The target is a DUF2750 domain-containing protein from Streptomycetaceae, or possibly one domain of it, with this sequence: MGSSFYVHADSRDGGPAWAFTRAELAAALTAHWPGASVADSVEGWAEILVEVEPGQWAELSYNLRGRAFSFEDREPWSAPLTVLHTVLRDLAPDVPVVWWPDFDAVLEPFDLAADLSAVLDAFGA

The binder is a nanobody that starts as: QLQLVESGGGLVQAGGSMRLSCAASRNIDVFWMGWHRQAPGKQRELVAKIVFGRTDYADSVKGRFTISRDNTKNTVYLQMNSLKVEDTAVYYCAALDSERVRYYWGQGTQVTVSS

Folding the sequences together gives this model.
């Protein structure tokens, strides 16, 4: 199993954390993808499954205590990134976001204002 | 401030097993926890991590090593099975406060695998 990617608010300068609730996250997901599923799991994870396009599935998790998304480092990365770009623009458009490829990696910005294609290019997939 | 103290290292024959422990000075629920190792003359490398119950491993140890956490004891473990001579290193426990980008490191415990 490869590594996982993690996405969370950039609180390094004491900036705001995400304030959205699990219910608000679920509502945002289903507003964009009516078939989206959000299921509670152990250790505060919510498991997210979204068919972003026919035959193209995004599998993500959101930890309620850690306020971080996670998805596995496997193709297609565009699916989970599409979900994140979409729902974070709804739920927390003004909160800076970073992503984290592993434990000791340098944090990379996740630019919500940029087009999805620019986000994918910056992610380096 | 977080203090981490590793224990459980020592000498073991190749093919053997060993369990390392990392005792934390306070609650570690929100920290990303991991084990790194550093062999003589090499860079420190991530071996295993655990983030809210989810684990990941370096390819060189997959299937042989298991990281786990006991929240009631504020302790993280590394179970090492099928040990090889190339696993010889000082093993370090690490904790990451991802919100502050602050790493905390233990002082390390030596693991020596003899043929």
């Amino acid at each position: 199993m490869g590594s996982s990617f993690y996405v969370h608010a950039d609180s390094r300068d004491g900036g705001p954390a995400w304030a959205f609730t699990r219910a608000e996250l679920a509502a945002a997901l289903t507003a964009h993808w009516p078939g989206a599923s959000v299921a509670d799991s152990v250790e505060g994870w919510a498991e997210i499954l979204v068919e972003v396009e026919p035959g193209q599935w995004a599998e993500l998790s959101y930890n309620l205590r850690g306020r971080a998304f996670s998805f596995e480092d496997r193709e297609p990365w565009s699916a989970p990134l599409t979900v994140l770009h979409t729902v974070l623009r709804d739920l927390a458009p003004d909160v800076p976001v970073v992503w984290w490829p592993d434990f000791d990696a340098v944090l990379e910005p996740f630019d919500l204002a940029a087009d999805l294609s620019a986000v994918l290019d910056a992610f380096g997939a | 401030q977080l203090q981490l103290v590793e224990s459980g290292g020592g000498l073991v024959q190749a093919g053997g097993s060993m369990r390392l422990s990392c005792a934390a000075s306070r609650n570690i629920d929100v920290f990303w926890m991991g084990w790194h190792r550093q062999a003589p003359g090499k860079q420190r490398e991530l071996v295993a991590k655990i983030v809210f119950g989810r684990t990941d491993y370096a390819d060189s140890v997959k299937g042989r090593f298991t990281i786990s956490r006991d929240n009631t004891k504020n302790t993280v473990y590394l179970q090492m099975n099928s040990l090889k001579v190339e696993d010889t290193a000082v093993y370090y426990c690490a904790a990451l406060d991802s919100e502050r980008v602050r790493y905390y490191w233990g002082q390390g415990t030596q693991v020596t695998v003899s043929s």

The site on the target spans strands bearing Tyr6, His8, Trp45, Glu47 and Trp100, and loops bearing Arg12, Arg65, Phe103 and Leu107. Numbering is sequential along each chain and follows no antibody scheme. All structures and outcomes here are computed, not measured. Each step edits the incumbent, the best binder so far.

What happens with serine in place of Arg54 and threonine in place of Asp56, both in CDR2? The modelled interface deteriorates, and the starting design stays. Arg54 lies against target Trp45, salt-bridges Glu47 and hydrogen-bonds to Ser61, while Asp56 touches target Ser3. Giving up the arginine's contacts may be costly, but the variant cannot be placed reliably and neither edit is tested alone.

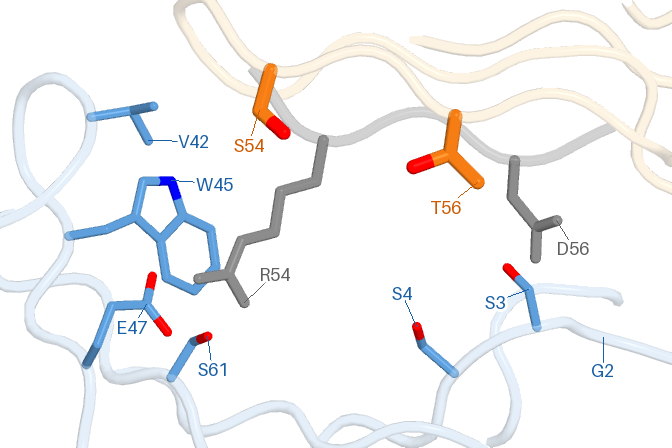
Serine in place of Arg54 and threonine in place of Asp56, with old side chains gray, new ones orange, and target residues, including Ser3, Trp45, Glu47 and Ser61, blue. Here and below, any dashes link polar atoms that lie close in one sampled model; the text goes by what most predictions agree on, which may be fewer bonds.

How does glutamate fare in place of Phe31, in CDR1? It is predicted to strengthen binding and joins the incumbent. The phenylalanine has no consistent partner, whereas glutamate forms a salt bridge with target Arg65, so complementary charge is the likely benefit. Binder Val101 also gains contact with target Trp100.

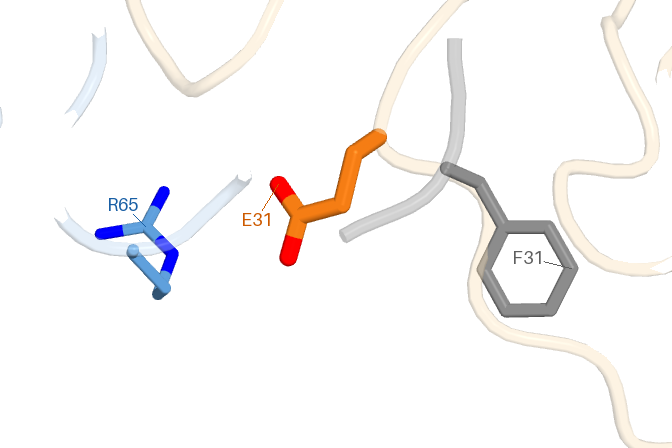
Glutamate in place of Phe31, with target Arg65.

What about phenylalanine in place of both Glu31 and Trp32? The pair is predicted to weaken binding and is dropped. The salt bridge to target Arg65 disappears, while position 32 keeps target Tyr6 and Trp100 and trades Ala68 for Phe103. The previous step suggests the lost bridge matters, though this comparison cannot apportion blame.

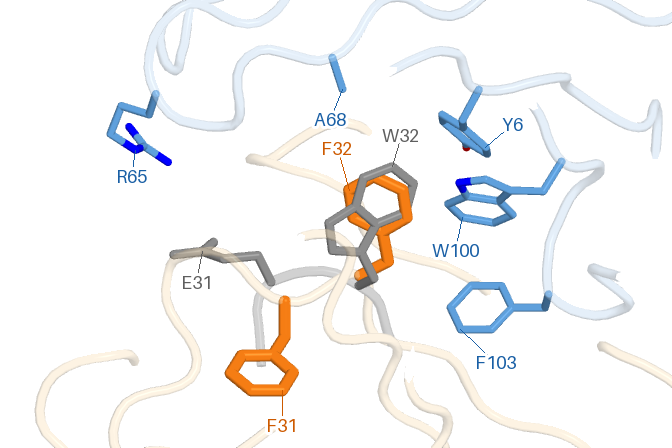
Phenylalanine in place of Glu31 and Trp32, with target Tyr6, Arg65, Trp100 and Phe103.

What does serine do in place of Glu99, in CDR3? Predicted binding is about the same, so glutamate stays. Glu99 only grazes target Ser11 and Arg12. Serine makes a backbone hydrogen bond to that Ser11, but binder Val101 loses target Arg12, and the changes may cancel.

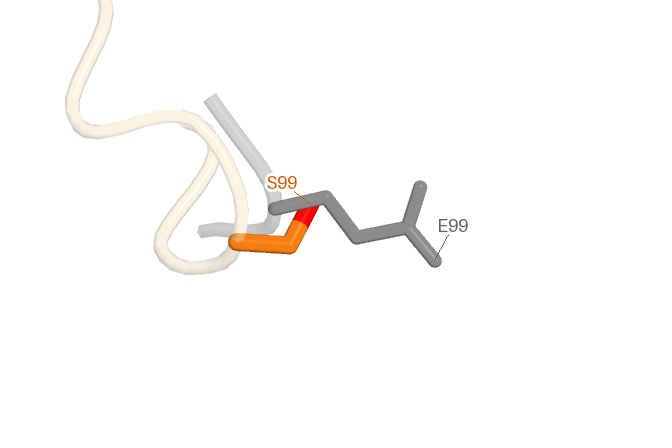
Serine in place of Glu99, with the old binder laid onto the new pose and no target residue near enough to draw.

And phenylalanine in place of Trp32 on its own? The modelled interface holds roughly level, and Trp32 remains. The smaller ring still meets target Tyr6 and Trp100, though not Ala68. Binder Lys49 gains a hydrogen bond to target Tyr6, while binder Val101 loses target Trp100. This points to the removal of Glu31 as the costly half of the earlier pair.

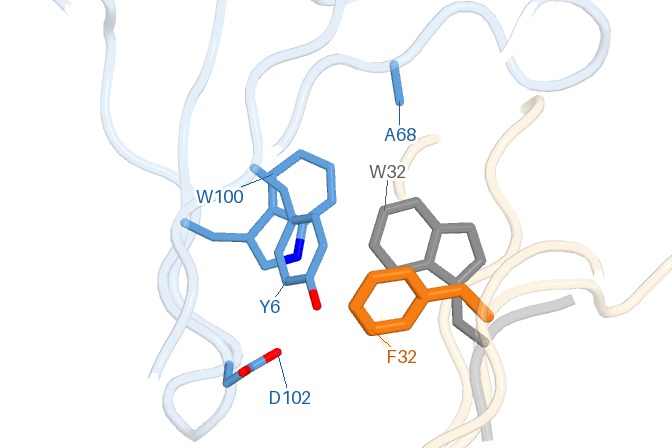
Phenylalanine in place of Trp32, with target Tyr6, Ala68 and Trp100.

What follows from tryptophan in place of Tyr103, in CDR3? The modelled interface improves, making this the incumbent. Tyrosine hydrogen-bonds to target Trp100 and the backbone of target Phe103, and touches Ala105. Tryptophan gives those up but still rests against both aromatic residues, which its broader ring may suit. Changes elsewhere could contribute: binder Trp32 reaches target Phe103 and binder Arg69 salt-bridges target Glu43, although binder Glu31 also nears that negative charge.

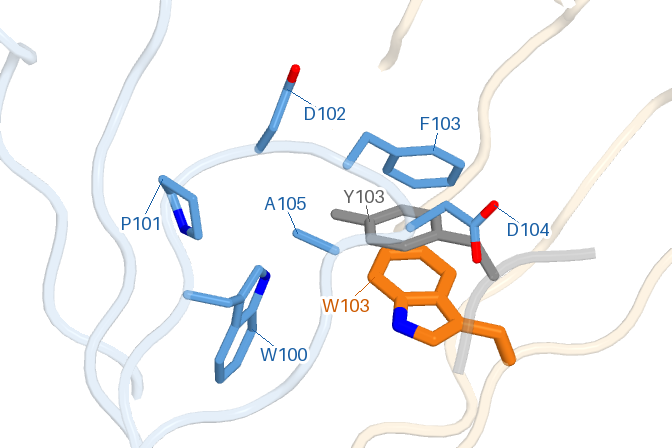
Tryptophan in place of Tyr103, with target Trp100, Phe103 and Ala105.

What if serine stands in place of Trp32? Predicted binding weakens sharply, and the edit is discarded. Trp32 nestles among target Tyr6, Ala68, Trp100 and Phe103. The variant has no dependable pose to inspect, but a small polar side chain presumably cannot cover this largely aromatic patch.

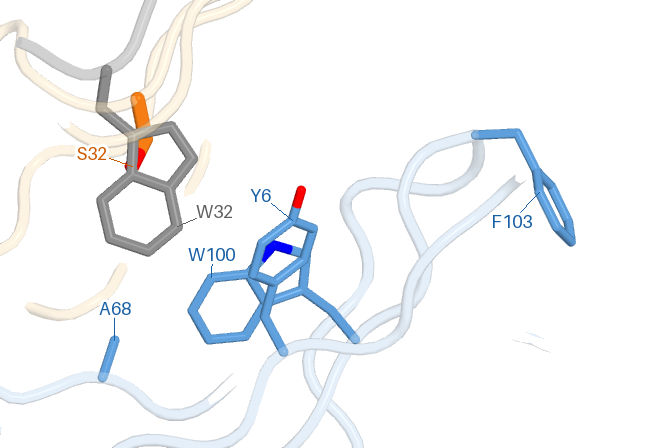
Serine in place of Trp32, with target Tyr6, Ala68, Trp100 and Phe103.

How does phenylalanine in place of Trp32 behave now that the binder carries Trp103? The modelled interface deteriorates badly, so Trp32 stays. Phenylalanine keeps target Tyr6 and Phe103 but loses Ala68 and Trp100, and binder Val101 also parts from target Trp100. Poorer coverage of that tryptophan may explain why a previously neutral edit is now costly.

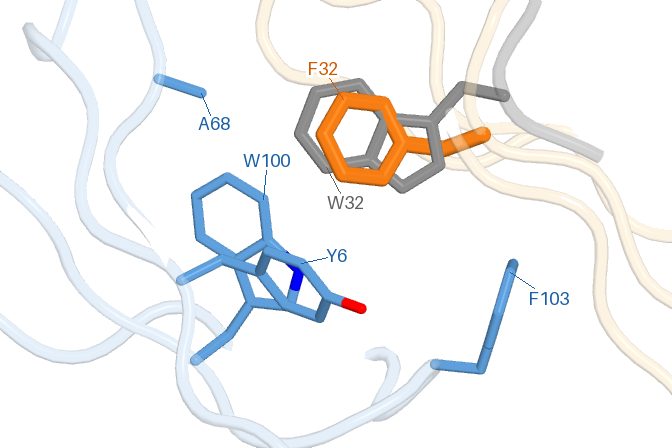
Phenylalanine in place of Trp32, with target Tyr6, Ala68, Trp100 and Phe103.

What comes of tyrosine in place of Val101, in CDR3? It is predicted to weaken binding greatly and is set aside. Valine touches target His8, Trp100 and Leu107. Tyrosine adds a hydrogen bond to that histidine and reaches target Arg12, but loses Trp100, and binder Arg69 loses its bridge to target Glu43. The long ring may be too bulky to seat well.

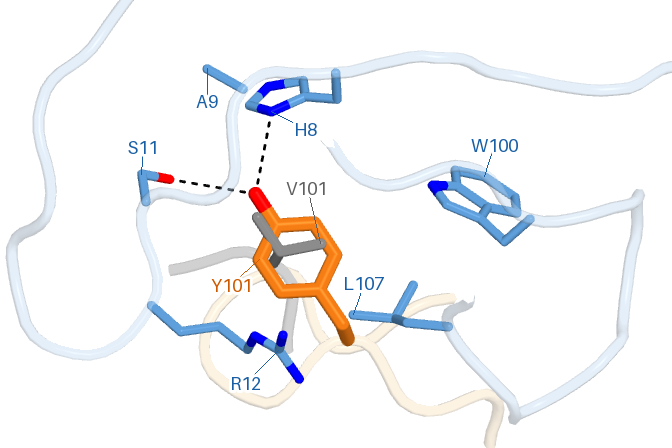
Tyrosine in place of Val101, with target His8, Arg12, Trp100 and Leu107.

And aspartate in place of Trp103? The modelled interface deteriorates steeply, leaving the incumbent unchanged. Packing against target Trp100 and Phe103 gives way to contact with target Ala105 and a hydrogen bond to its backbone. A small charged group seems a poor substitute for a ring on this nonpolar surface.

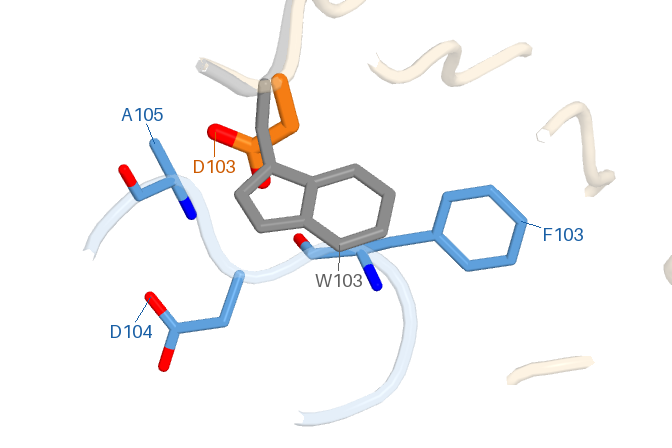
Aspartate in place of Trp103, with target Phe103, Asp104 and Ala105 and the old binder laid onto the new pose.

What does arginine bring in place of Gly34, in CDR1? Binding is predicted to weaken severely, so glycine stays. Glycine merely brushes target Phe103, while arginine salt-bridges target Asp102 and hydrogen-bonds to its backbone. However, binder Trp32 and Leu46 both lose target Phe103, suggesting that the added bulk disrupts packing worth more than the new bonds.

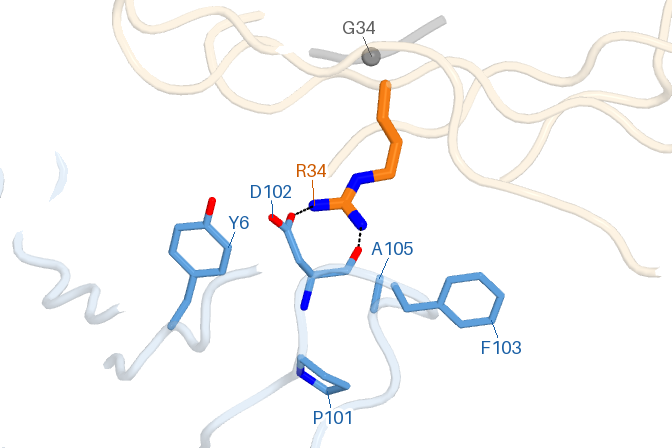
Arginine in place of Gly34, with target Tyr6, Asp102 and Phe103.

What happens with leucine in place of Val101 together with phenylalanine in place of Trp103? The modelled interface improves, and both edits enter the incumbent. Leucine retains target His8, Trp100 and Leu107 and adds Asp10 and Arg12. The binder's new Phe103 retains target Trp100 and Phe103 and adds Asp104, Ala105 and Leu107. Wider packing plausibly helps, but this step credits only the pair.

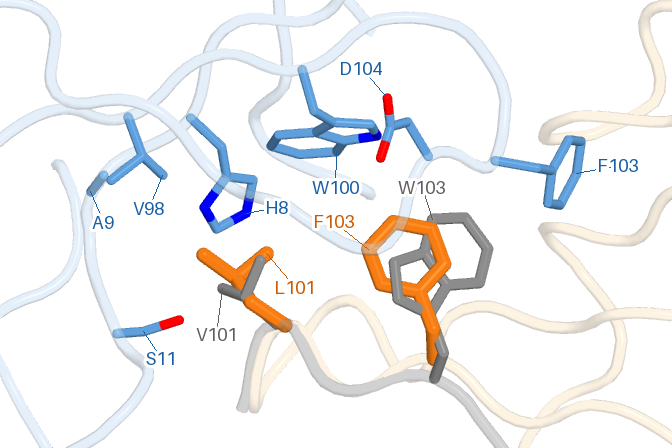
Leucine in place of Val101 and phenylalanine in place of Trp103, with target His8, Trp100, Phe103 and Asp104.

How about tryptophan in place of Leu101? Predicted binding weakens greatly, and leucine is kept. The large ring holds target His8, Arg12 and Trp100 and reaches Ser11, but loses Asp10 and Leu107. Binder Glu99 also loses its backbone hydrogen bond to target Ser11. As with tyrosine, an aromatic side chain appears to fit poorly here.

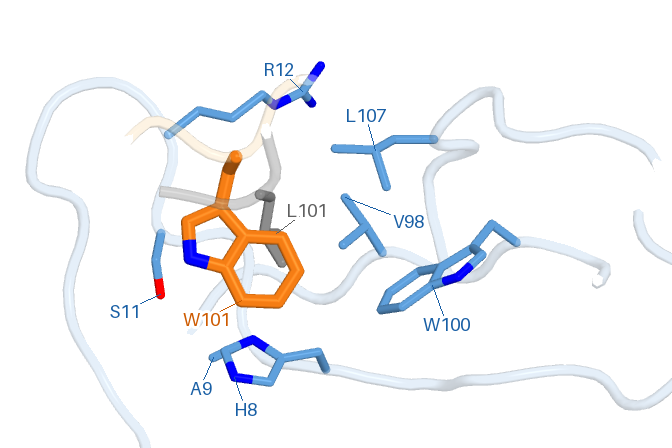
Tryptophan in place of Leu101, with target His8, Ser11, Arg12, Trp100 and Leu107.

What does asparagine do in place of Leu101? The modelled interface deteriorates sharply, and the edit is dropped. Asparagine hydrogen-bonds to the backbone of target Ala9 and keeps Arg12 and Leu107, but leaves His8, Asp10 and Trp100. Since it is close to leucine in size, its polarity is a likely cause.

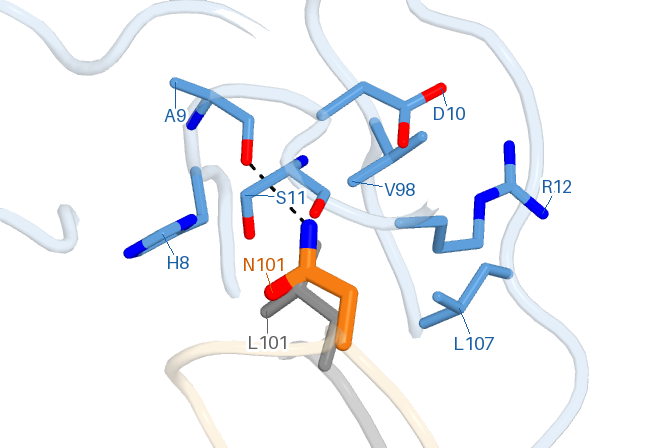
Asparagine in place of Leu101, with target His8, Ala9, Arg12 and Leu107.

Where does tyrosine in place of Trp32 lead? It is predicted to weaken binding, so the incumbent stands. Tyrosine keeps target Tyr6, Trp100 and Phe103 and hydrogen-bonds to Trp100, but loses Ala68. Elsewhere, binder Arg69 loses target Glu43 and binder Phe103 loses target Leu107. Accommodating the hydroxyl may shift the binder unfavorably.

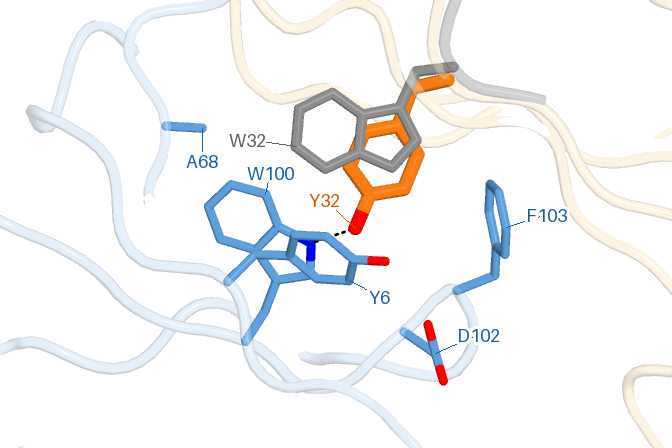
Tyrosine in place of Trp32, with target Tyr6, Ala68, Trp100 and Phe103.

And phenylalanine in place of Trp32, with the binder now carrying Leu101 and Phe103? Here it is predicted to strengthen binding and is carried forward. The ring gives up target Ala68 but holds Tyr6, Trp100 and Phe103, and binder Phe52 gains a backbone hydrogen bond to target Arg65. The same edit has been neutral, very costly and helpful, so the fit at position 32 apparently depends on the CDR3 residues sharing its aromatic patch.

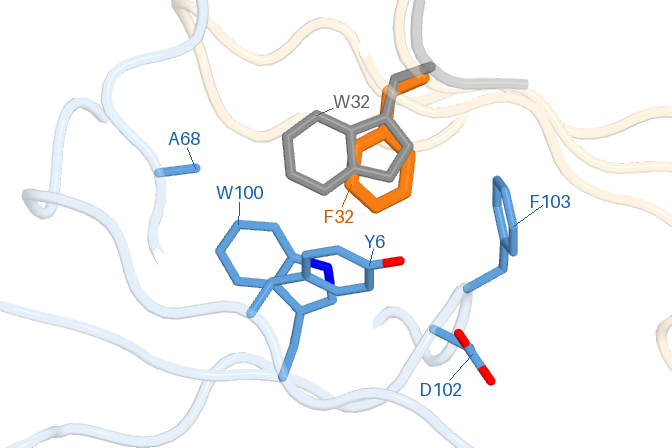
Phenylalanine in place of Trp32, with target Tyr6, Ala68, Trp100 and Phe103.

What is the effect of alanine in place of Gly53, in CDR2? The modelled interface deteriorates severely, and glycine remains. Glycine skims target Glu43 and Arg65. Alanine presses on that glutamate, while neighboring binder Phe52 loses its backbone hydrogen bond to target Arg65. The loop may need glycine's small size or backbone freedom.

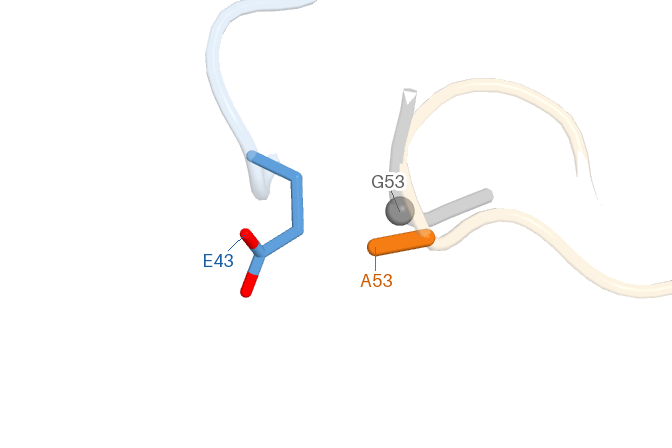
Alanine in place of Gly53, with target Glu43.

How does glutamine fare in place of Leu101? It is predicted to weaken binding by a wide margin and is not kept. Glutamine touches target Arg12 and Leu107 but loses His8, Asp10 and Trp100, much as asparagine does. An amide again seems unable to replace leucine's nonpolar packing, even on a longer side chain.

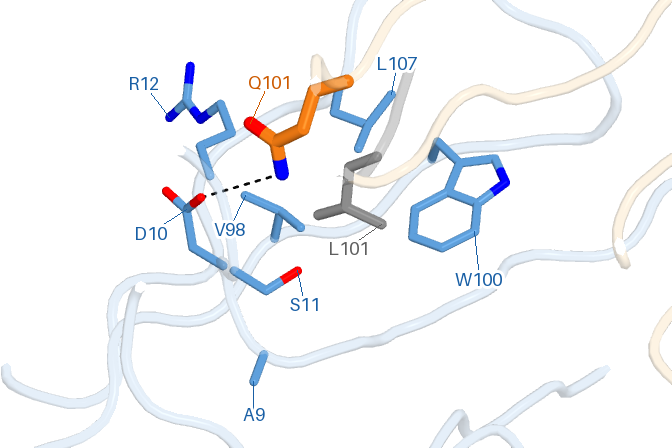
Glutamine in place of Leu101, with target Asp10, Arg12, Trp100 and Leu107.

What if valine returns in place of Leu101? The modelled interface deteriorates greatly, so leucine stays. Valine keeps only target Leu107, losing His8, Asp10, Arg12 and Trp100, probably for lack of reach. This isolates leucine's value in the present setting, while the separate worth of phenylalanine over tryptophan at binder position 103 remains untested.

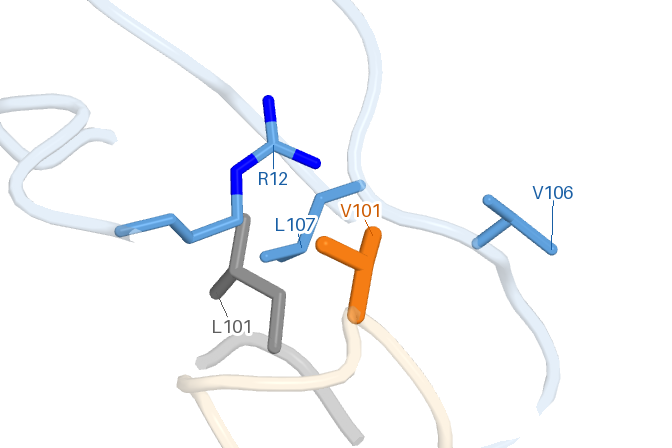
Valine in place of Leu101, with target Arg12, Val106 and Leu107 and the old binder laid onto the new pose.

The best design overall carries Glu31, Phe32, Leu101 and Phe103. Its interface is confidently modelled, and it is predicted to bind far better than the start.

Its sequence is: QLQLVESGGGLVQAGGSMRLSCAASRNIDVEFMGWHRQAPGKQRELVAKIVFGRTDYADSVKGRFTISRDNTKNTVYLQMNSLKVEDTAVYYCAALDSERLRFYWGQGTQVTVSS

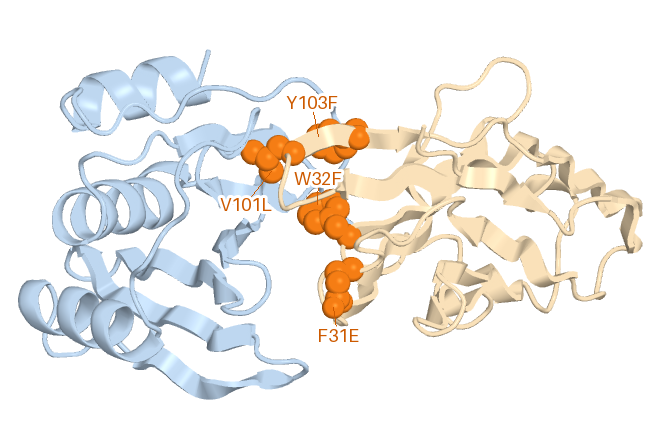
The whole final complex, with the target pale blue, the binder pale orange and side chains that differ from the start as orange spheres.

The predictions favor a binder that covers the target's Tyr6, Trp100 and Phe103 with well-fitted nonpolar side chains. That means aromatic rings at binder positions 32 and 103, chosen together, with phenylalanine at both in the best combination seen. At position 101 they favor leucine, which reaches across target His8, Trp100 and Leu107, over shorter, aromatic or amide side chains.

Around that core, they favor glutamate at binder position 31, facing target Arg65. The best model also retains CDR2, where Val51, Phe52 and Arg54 lie against target Trp45, Arg54 pairs with target Glu47, and Lys49 pairs with target Asp102. They disfavor arginine in place of Gly34, alanine in place of Gly53, and small polar residues at binder positions 32 and 103. In these models, a new hydrogen bond or salt bridge seldom makes up for lost packing on the target's aromatic residues.